# Fitting a helical minibinder to a hydrogenase maturation protease

The site on this hydrogenase maturation protease, from the PVC group of bacteria, poses a mixed chemical problem. It sets greasy side chains beside acidic ones and a loop rich in serine and threonine. A binder must cover hydrocarbon without stranding polar groups away from water.

The target sequence: MTSVGKVLLIGFGNPGRLDDGLGPALAEIFEEKSFPGLTIDSNYQLSVEDAASVAENDIVIFADASINGTEPFSFQKLTPKASLTFSTHSIEPDNVLGLAHELFKTKTQGYILGIRGYDFNEFGQYLSEKAKNNLKDAVIFLEQTLTTNNFKEIN

The starting 87-residue binder: QKKKKKKKREKKMEKILKPVKEKFEELKKKFEKVENDGDPKEYEEALEDFKKFVSIIKLLLKFSGPNSDALKRLRKILEEIEKEYFN

Modelled complex:
């Protein structure tokens, strides 16, 4: 049995905005699996405090919806962002990883799993059918990745 | 549920404040050392380290919850840096 080190999965997005719920949906699925060595968190959006949780792990995987990304999903390694000037109202995965590295002197490796979504502009606590299919593909990929400890990028 | 979530976030912020304080003391000691020794290249590196640290503090301030003790500590650090090292 191949085991990975400590892995943190953070699914983020708004479950009340259709496919923007893809990140939290992935997190919910993996909570039910009770995958060994995996810690799950699910949030509406990222926060600077997440850097502390990231620093406690060997690997962090951020999962969210991708509006115009690769179908069915992309999986890319993050570069910690060393210098930060923000014009937005939310912090991004590379910023959280950068904070973890700078504040805790950690070597945590970060990845983003961007699951292609389609419907975002209305209220609704459901995923489009196409997004559900992409989510299933992402789940299979992430299970294989964690089981084999092989973090292969998918562009 | 709101009270439990707020307490969890405050606990995570305290974990961040400890290394922030430690880094600040480290940078102050580094700056005092090069200020006394007079090496211009090392002085510029120490100042650049402070600039990067300020960027981190500003990011923490922007995305932290309001009116917490953590925010007061972070603001005090930022004020000290700006008064003592950037003026």
């Amino acid at each position: 049995m191949t085991s990975v080190g400590k892995v943190l999965l953070i699914g983020f997005g708004n479950p009340g905005r259709l496919d923007d719920g893809l990140g939290p949906a992935l997190a919910e699925i993996f909570e039910e699996k009770s995958f060994p060595g995996l810690t799950i968190d699910s949030n509406y959006q990222l926060s600077v405090e997440d850097a502390a949780s990231v620093a406690e792990n060997d690997i962090v995987i951020f999962a969210d919806a991708s509006i115009n990304g690769t179908e069915p999903f992309s999986f890319q390694k993050l570069t910690p962002k060393a210098s930060l000037t923000f014009s937005t109202h939310s912090i991004e995965p590379d910023n959280v990883l950068g904070l973890a590295h700078e504040l805790f002197k950690t070597k945590t490796q970060g990845y983003i799993l961007g699951i292609r979504g389609y419907d975002f502009n209305e209220f609704g606590q459901y995923l489009s059918e196409k997004a559900k299919n992409n989510l299933k593909d992402a789940v299979i990929f992430l299970e294989q990745t964690l089981t084999t400890n092989n973090f292969k990028e998918i562009n | 549920q709101k009270k439990k979530k707020k307490k969890k976030r405050e606990k995570k912020m305290e974990k961040i404040l400890k290394p922030v304080k430690e880094k600040f003391e480290e940078l102050k000691k580094k700056f005092e050392k090069v200020e006394n020794d007079g090496d211009p290249k090392e002085y510029e590196e120490a100042l650049e380290d402070f600039k990067k640290f300020v960027s981190i503090i500003k990011l923490l301030l922007k995305f932290s919850g309001p009116n917490s003790d953590a925010l007061k500590r972070l603001r005090k650090i930022l004020e000290e840096i700006e008064k003592e090292y950037f003026n």

Every structure and binding outcome here is a computed prediction, with nothing measured in an assay. Each variant mutates the incumbent, the best binder so far, and is compared with it.

## The binder's two helices and loop

Problem: Only gains in predicted binding count. Does Ile16Lys + Leu59Tyr qualify?

Solution: It doesn't; predicted binding falls sharply. In helix 1, Ile16 rests against target Glu49 and Phe104. In helix 2, Leu59 meets target Leu84, Ile91 and Leu99. The variant cannot be placed reliably, perhaps because both mutations bring polar groups to greasy surfaces.

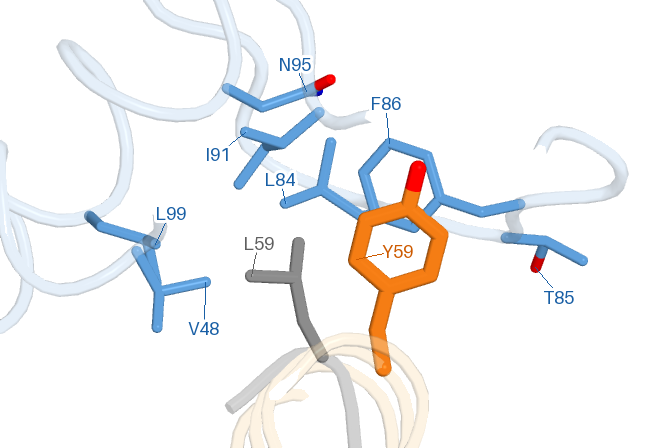
Leu59Tyr, overlaid on the earlier pose near target Leu84, Ile91 and Leu99, with the old side chain gray, the new orange and target residues blue. Here and below, any dashes link polar atoms that lie close in one sampled model; a bond that most other predictions lack is treated as absent in the text.

Problem: If the incumbent acquires Val20Leu, which way does predicted binding move?

Solution: Downward, most likely. Both side chains touch target Leu103 from helix 1, but binder Ile56 loses its contact there. The longer leucine may displace its neighbor.

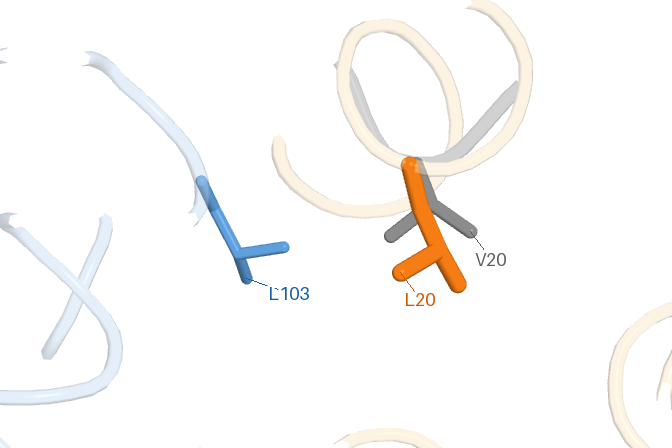
Val20Leu beside target Leu103.

Problem: Is Ser64Ala predicted to bind worse than the incumbent?

Solution: No, better, and it becomes the incumbent. This loop position only grazes target Val48 and Glu49, with or without the hydroxyl, so the contacts leave the gain unexplained.

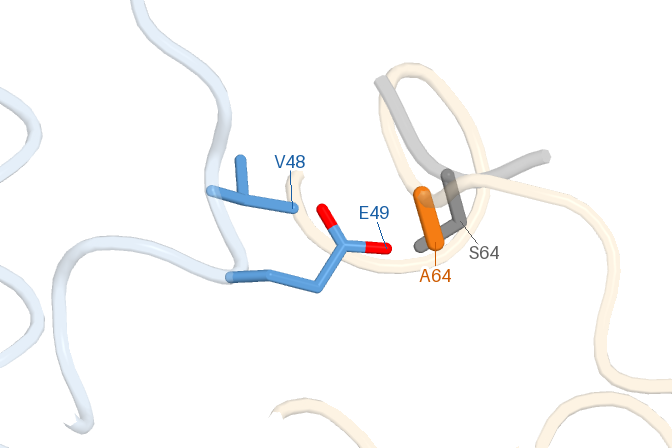
Ser64Ala near target Val48 and Glu49.

## The acidic edge and the neighboring hydrophobic patch

Problem: Does Arg9His + Lys12His + Leu59Val + Gly65Arg hurt or help predicted binding?

Solution: Neither, so the incumbent stays. The helix 1 histidines give up salt bridges to target Asp41, Glu49 and Asp50, and Val59 loses target Ile91. New hydrogen bonds may compensate: His12 to target Ser53, and Arg65 to the backbone of target Gln45.

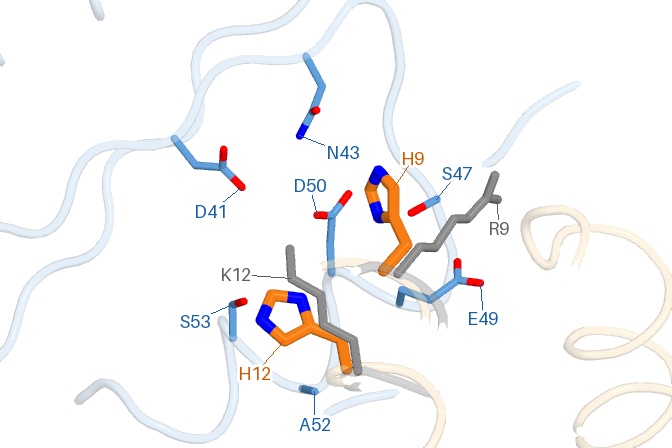
Lys12His and Arg9His near target Asp41, Glu49, Asp50 and Ser53.

Problem: Does Leu59Phe qualify as a predicted improvement?

Solution: It doesn't; modelled binding goes down. The ring keeps leucine's partners and adds target Val48 and Asn95, while binder Ile16 shifts off target Glu49. Touching more residues evidently does not guarantee a better fit.

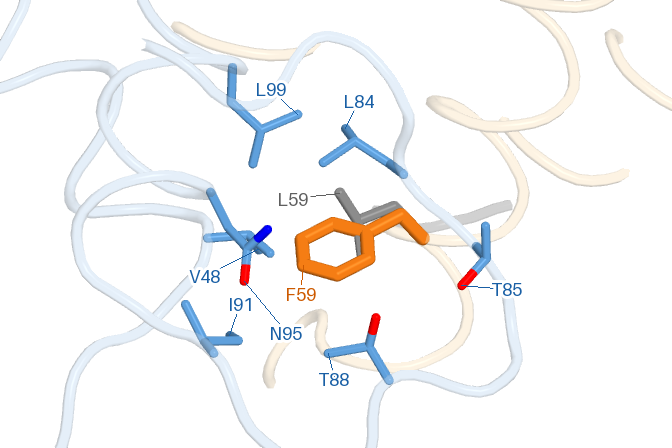
Leu59Phe among target Val48, Leu84, Ile91, Asn95 and Leu99.

Problem: Suppose the incumbent gains Arg9Tyr + Leu59Val. Where does predicted binding go?

Solution: Down. Uncharged Tyr9 forfeits the salt bridge to target Glu49, and the shorter Val59 again misses target Ile91. Similar losses were tolerated in the histidine variant, but no new contacts offset them here.

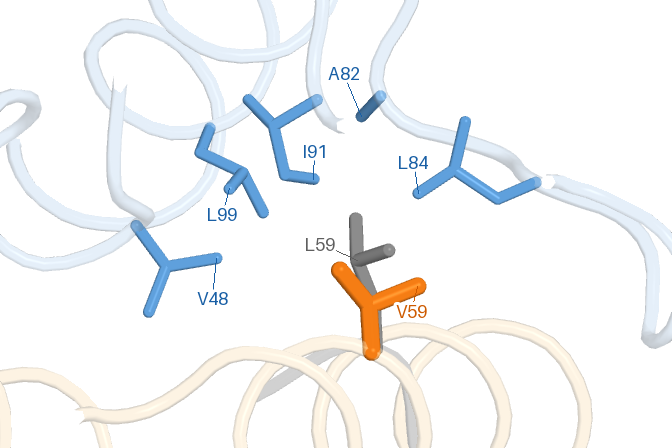
Leu59Val near target Leu84, Ile91 and Leu99.

Problem: Is Lys12Glu + Met13Ala + Glu26Asp + Leu60Phe a worse predicted binder?

Solution: Yes, far worse. Glu12 replaces salt bridges with a negative charge close to target Asp50. Ala13 hardly reaches target Glu49, Asp26 drops the bridge to target Lys105, and Phe60 loses target Leu99. Any of these could contribute.

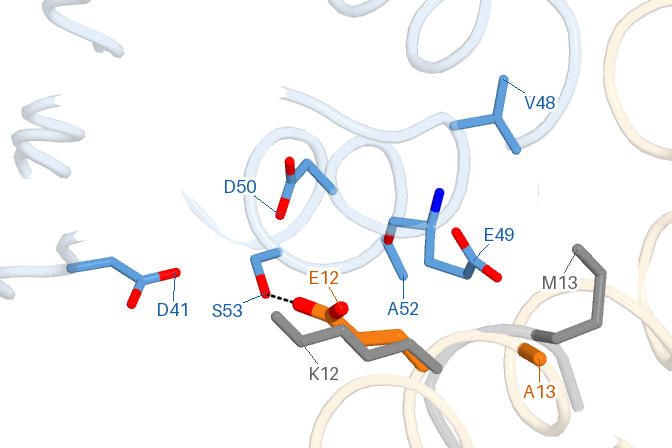
Lys12Glu and Met13Ala near target Asp41, Glu49 and Asp50.

## The end of helix 2 and its surroundings

Problem: Does Lys62Glu help or hurt in the prediction?

Solution: Neither, and it is not kept. Lys62 hydrogen-bonds to the backbone of target Thr88, whereas glutamate makes no lasting contact. That bond looks dispensable, perhaps because water can substitute.

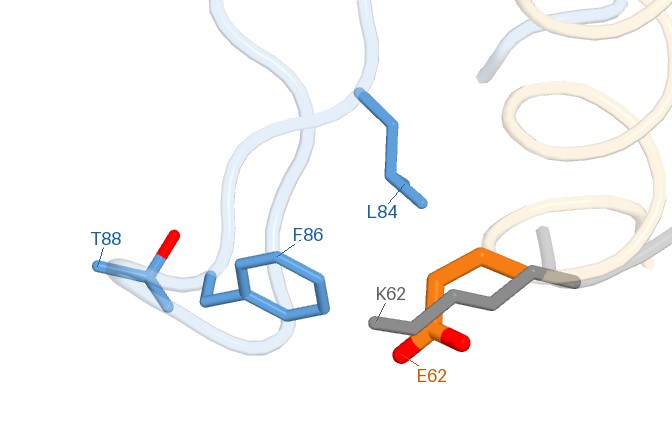
Lys62Glu near target Phe86 and Thr88.

Problem: Does Leu60Ala + Lys62Arg earn a place on predicted binding?

Solution: It doesn't; the computed drop is large. Arg62 hydrogen-bonds to the target backbone at both Phe86 and Thr88. However, Leu60 nestles against target Val48 and Leu99, and alanine only brushes Val48. The lost hydrophobic packing is the likelier cause.

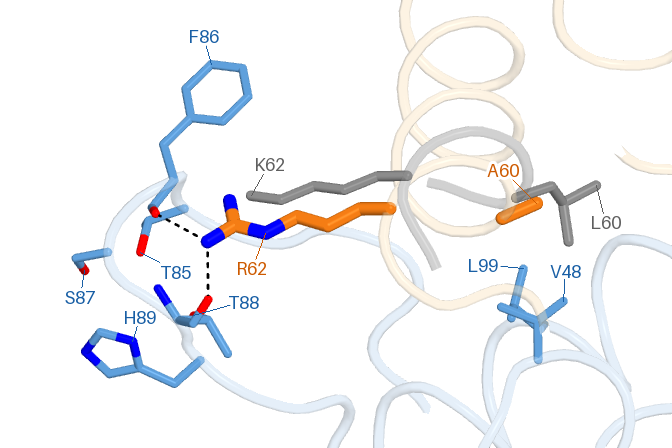
Lys62Arg and Leu60Ala near target Val48, Phe86, Thr88 and Leu99.

Problem: With Leu60Gln + Lys62Thr, which direction would binding be expected to take?

Solution: Steeply downward. Gln60 keeps target Val48 but loses Leu99, and Thr62 lets go of the target. Since position 62 tolerated losing its contact before, suspicion falls on the polar amide in leucine's place.

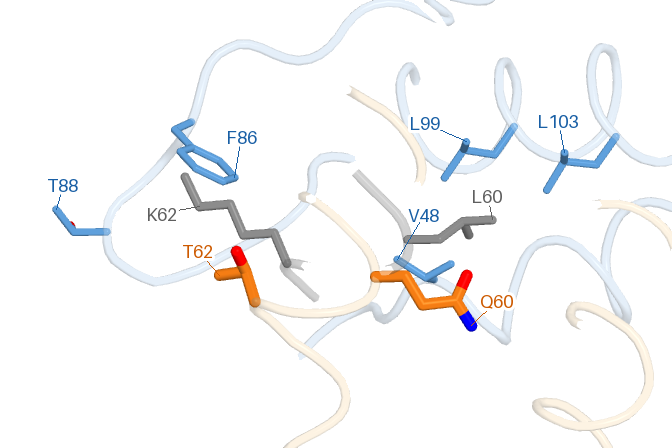
Leu60Gln and Lys62Thr near target Val48, Thr88 and Leu99.

Problem: Does Arg9Lys + Ile56Ser + Lys62Leu + Gly65Leu bind worse in the model?

Solution: Yes, much worse. Little Ser56 gives up isoleucine's packing against target Glu102 and Leu103. Lys9 loses the salt bridge to target Glu49, and Leu65 the backbone hydrogen bond to it. Leu62 picks up target Leu84, apparently too little in return.

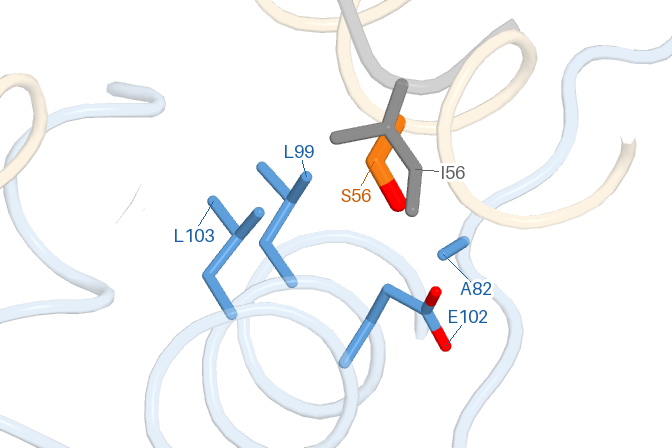
Ile56Ser near target Leu99, Glu102 and Leu103.

Problem: Is Pro19Asp + Val20Ala + Leu60Arg + Phe63Tyr predicted to hurt or help?

Solution: It hurts badly, and no dependable pose emerges. The original residues cover target Val48, Ile91, Leu99, Leu103 and Phe104. Adding charges and a hydroxyl while trimming a side chain probably spoils this nonpolar match.

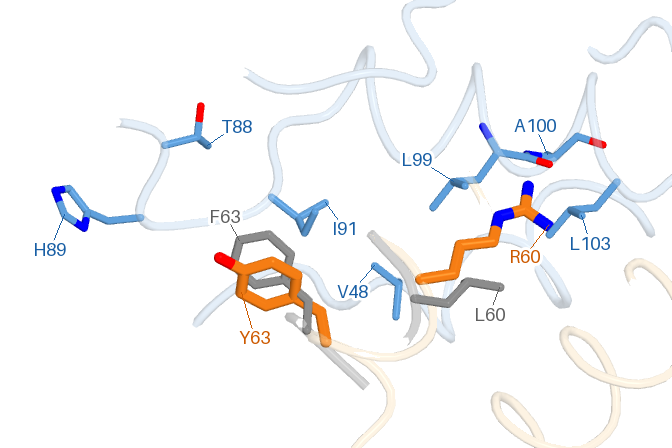
Phe63Tyr and Leu60Arg, overlaid on the earlier pose near target Val48, Ile91 and Leu99.

Problem: Does Leu60Tyr + Ala64Val clear the bar of better predicted binding?

Solution: It doesn't; the prediction is far worse, and the binder's placement is uncertain. Both mutations add bulk near target Val48, so crowding is plausible, though neither is tested alone.

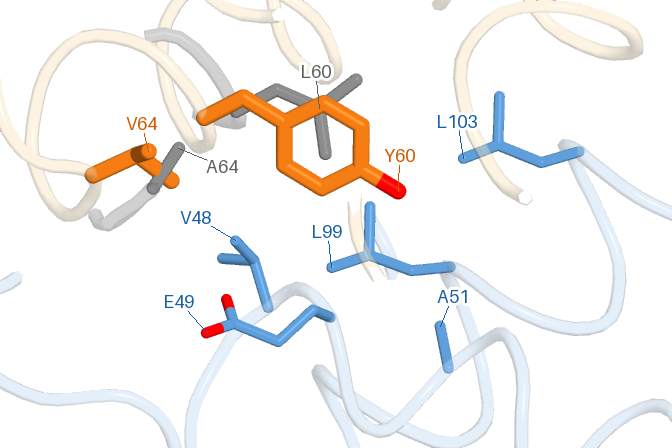
Leu60Tyr and Ala64Val near target Val48, Glu49 and Leu99.

Problem: Give the incumbent Ile16Val + Lys62Gln. Which way does modelled binding move?

Solution: Probably nowhere, and the incumbent stands. Val16 only skims target Glu49 and Phe104, and Gln62 loses the bond to target Thr88. Salt bridges from binder Arg9 and Lys12 to target Glu49 and Asp41 also vanish, suggesting that they are not essential.

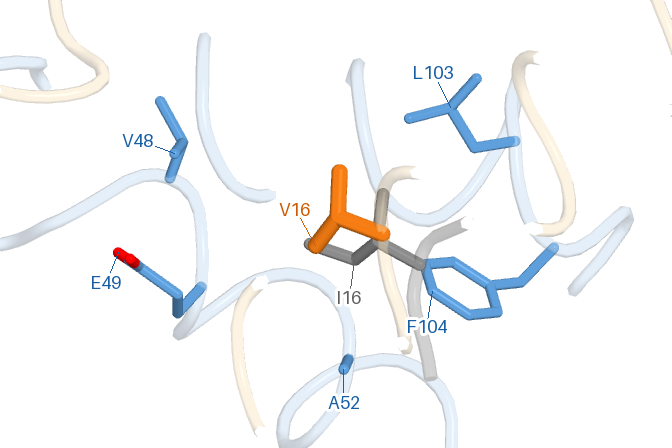
Ile16Val near target Glu49, Leu103 and Phe104.

## The middle of helix 2 and the target's Ser83 region

Problem: Is Arg9Leu + Lys52Gly + Ile56Met + Leu59Phe worse in predicted binding?

Solution: No, it is better, and all four mutations carry forward. Leu9 lies against target Glu49 without a salt bridge. Lys52 had no stable contact, but the Gly52 backbone hydrogen-bonds to target Ser83, as does binder Ser55. Met56 extends its packing to target Ser83 and Leu99, while Phe59 leaves target Leu84 and reaches Phe86 and Ser87. Phenylalanine lost on its own, so its new neighbors may accommodate it, but no single mutation can take the credit.

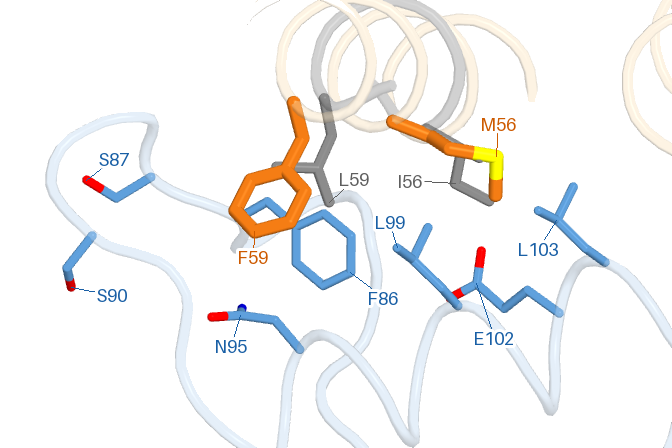
Leu59Phe and Ile56Met near target Phe86, Leu99, Glu102 and Leu103.

Problem: Does Met56Arg hurt or help computed binding?

Solution: It hurts greatly. Arginine gains a salt bridge to target Glu102 but abandons Leu99 and Leu103, and both hydrogen bonds to target Ser83 disappear. The ion pair seems a poor trade for hydrophobic packing, which the variant with serine here also lost.

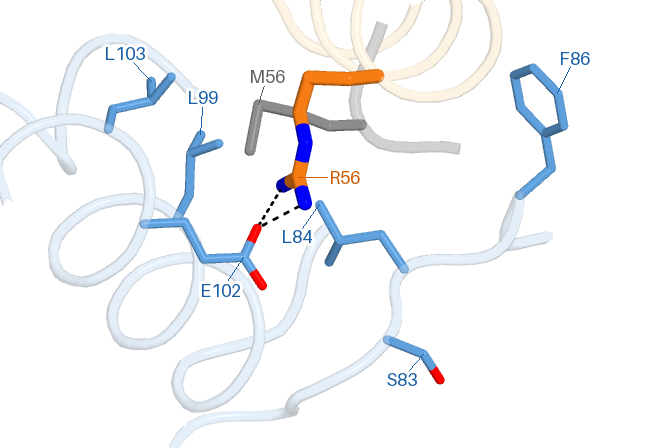
Met56Arg near target Ser83, Leu99, Glu102 and Leu103.

Problem: Does Pro19Lys + Ser55Asn qualify on predicted binding?

Solution: It qualifies; binding is expected to rise, and both mutations are kept. Lys19 retains proline's contacts with target Leu103 and Phe104, presumably through its hydrocarbon stem, and may regularize helix 1. Asn55 hydrogen-bonds to the target backbone at Ser83 and Leu84, where serine bonded only to Ser83. Either mutation could explain the gain.

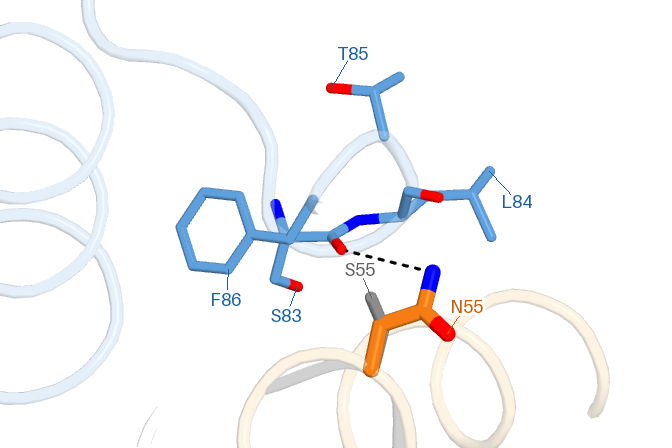
Ser55Asn beside target Ser83 and Leu84.

## The whole interface

The best design carries Arg9Leu + Pro19Lys + Lys52Gly + Ser55Asn + Ile56Met + Leu59Phe + Ser64Ala. It is predicted to bind far better than the starting design, with a confidently modelled interface.

Its sequence: QKKKKKKKLEKKMEKILKKVKEKFEELKKKFEKVENDGDPKEYEEALEDFKGFVNMIKFLLKFAGPNSDALKRLRKILEEIEKEYFN

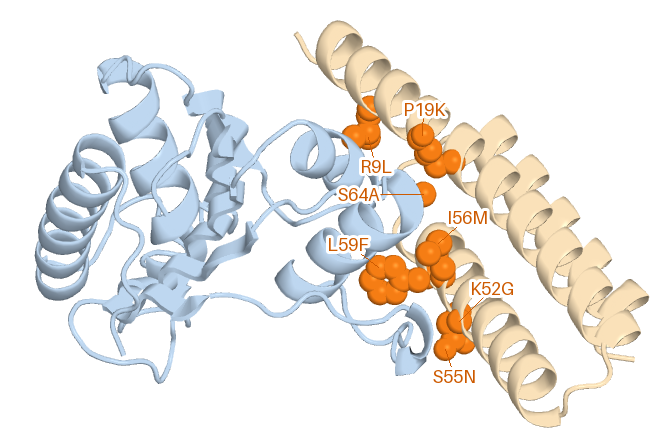
The final complex, with the target pale blue, the binder pale orange and side chains that differ from the start as orange spheres.

The predictions favor well-fitted hydrophobic side chains over target Val48, Ile91, Leu99, Leu103 and Phe104. On the binder, that means methionine or isoleucine at 56, leucine at 60, and leucine or, with suitable neighbors, phenylalanine at 59. Ile16, Val20 and Phe63 complete the cover, and alanine beats serine at 64. Around this core, the favored design hydrogen-bonds to target Ser83 and Leu84 through Gly52 and Asn55, and to target Glu49 through the Gly65 backbone. Positions 9 and 62 are more forgiving.

The predictions argue against charging or shrinking position 56, lengthening Val20, and placing an acid at 12 beside target Asp50. Every variant that replaces Leu60 also fares far worse, although each carries other mutations.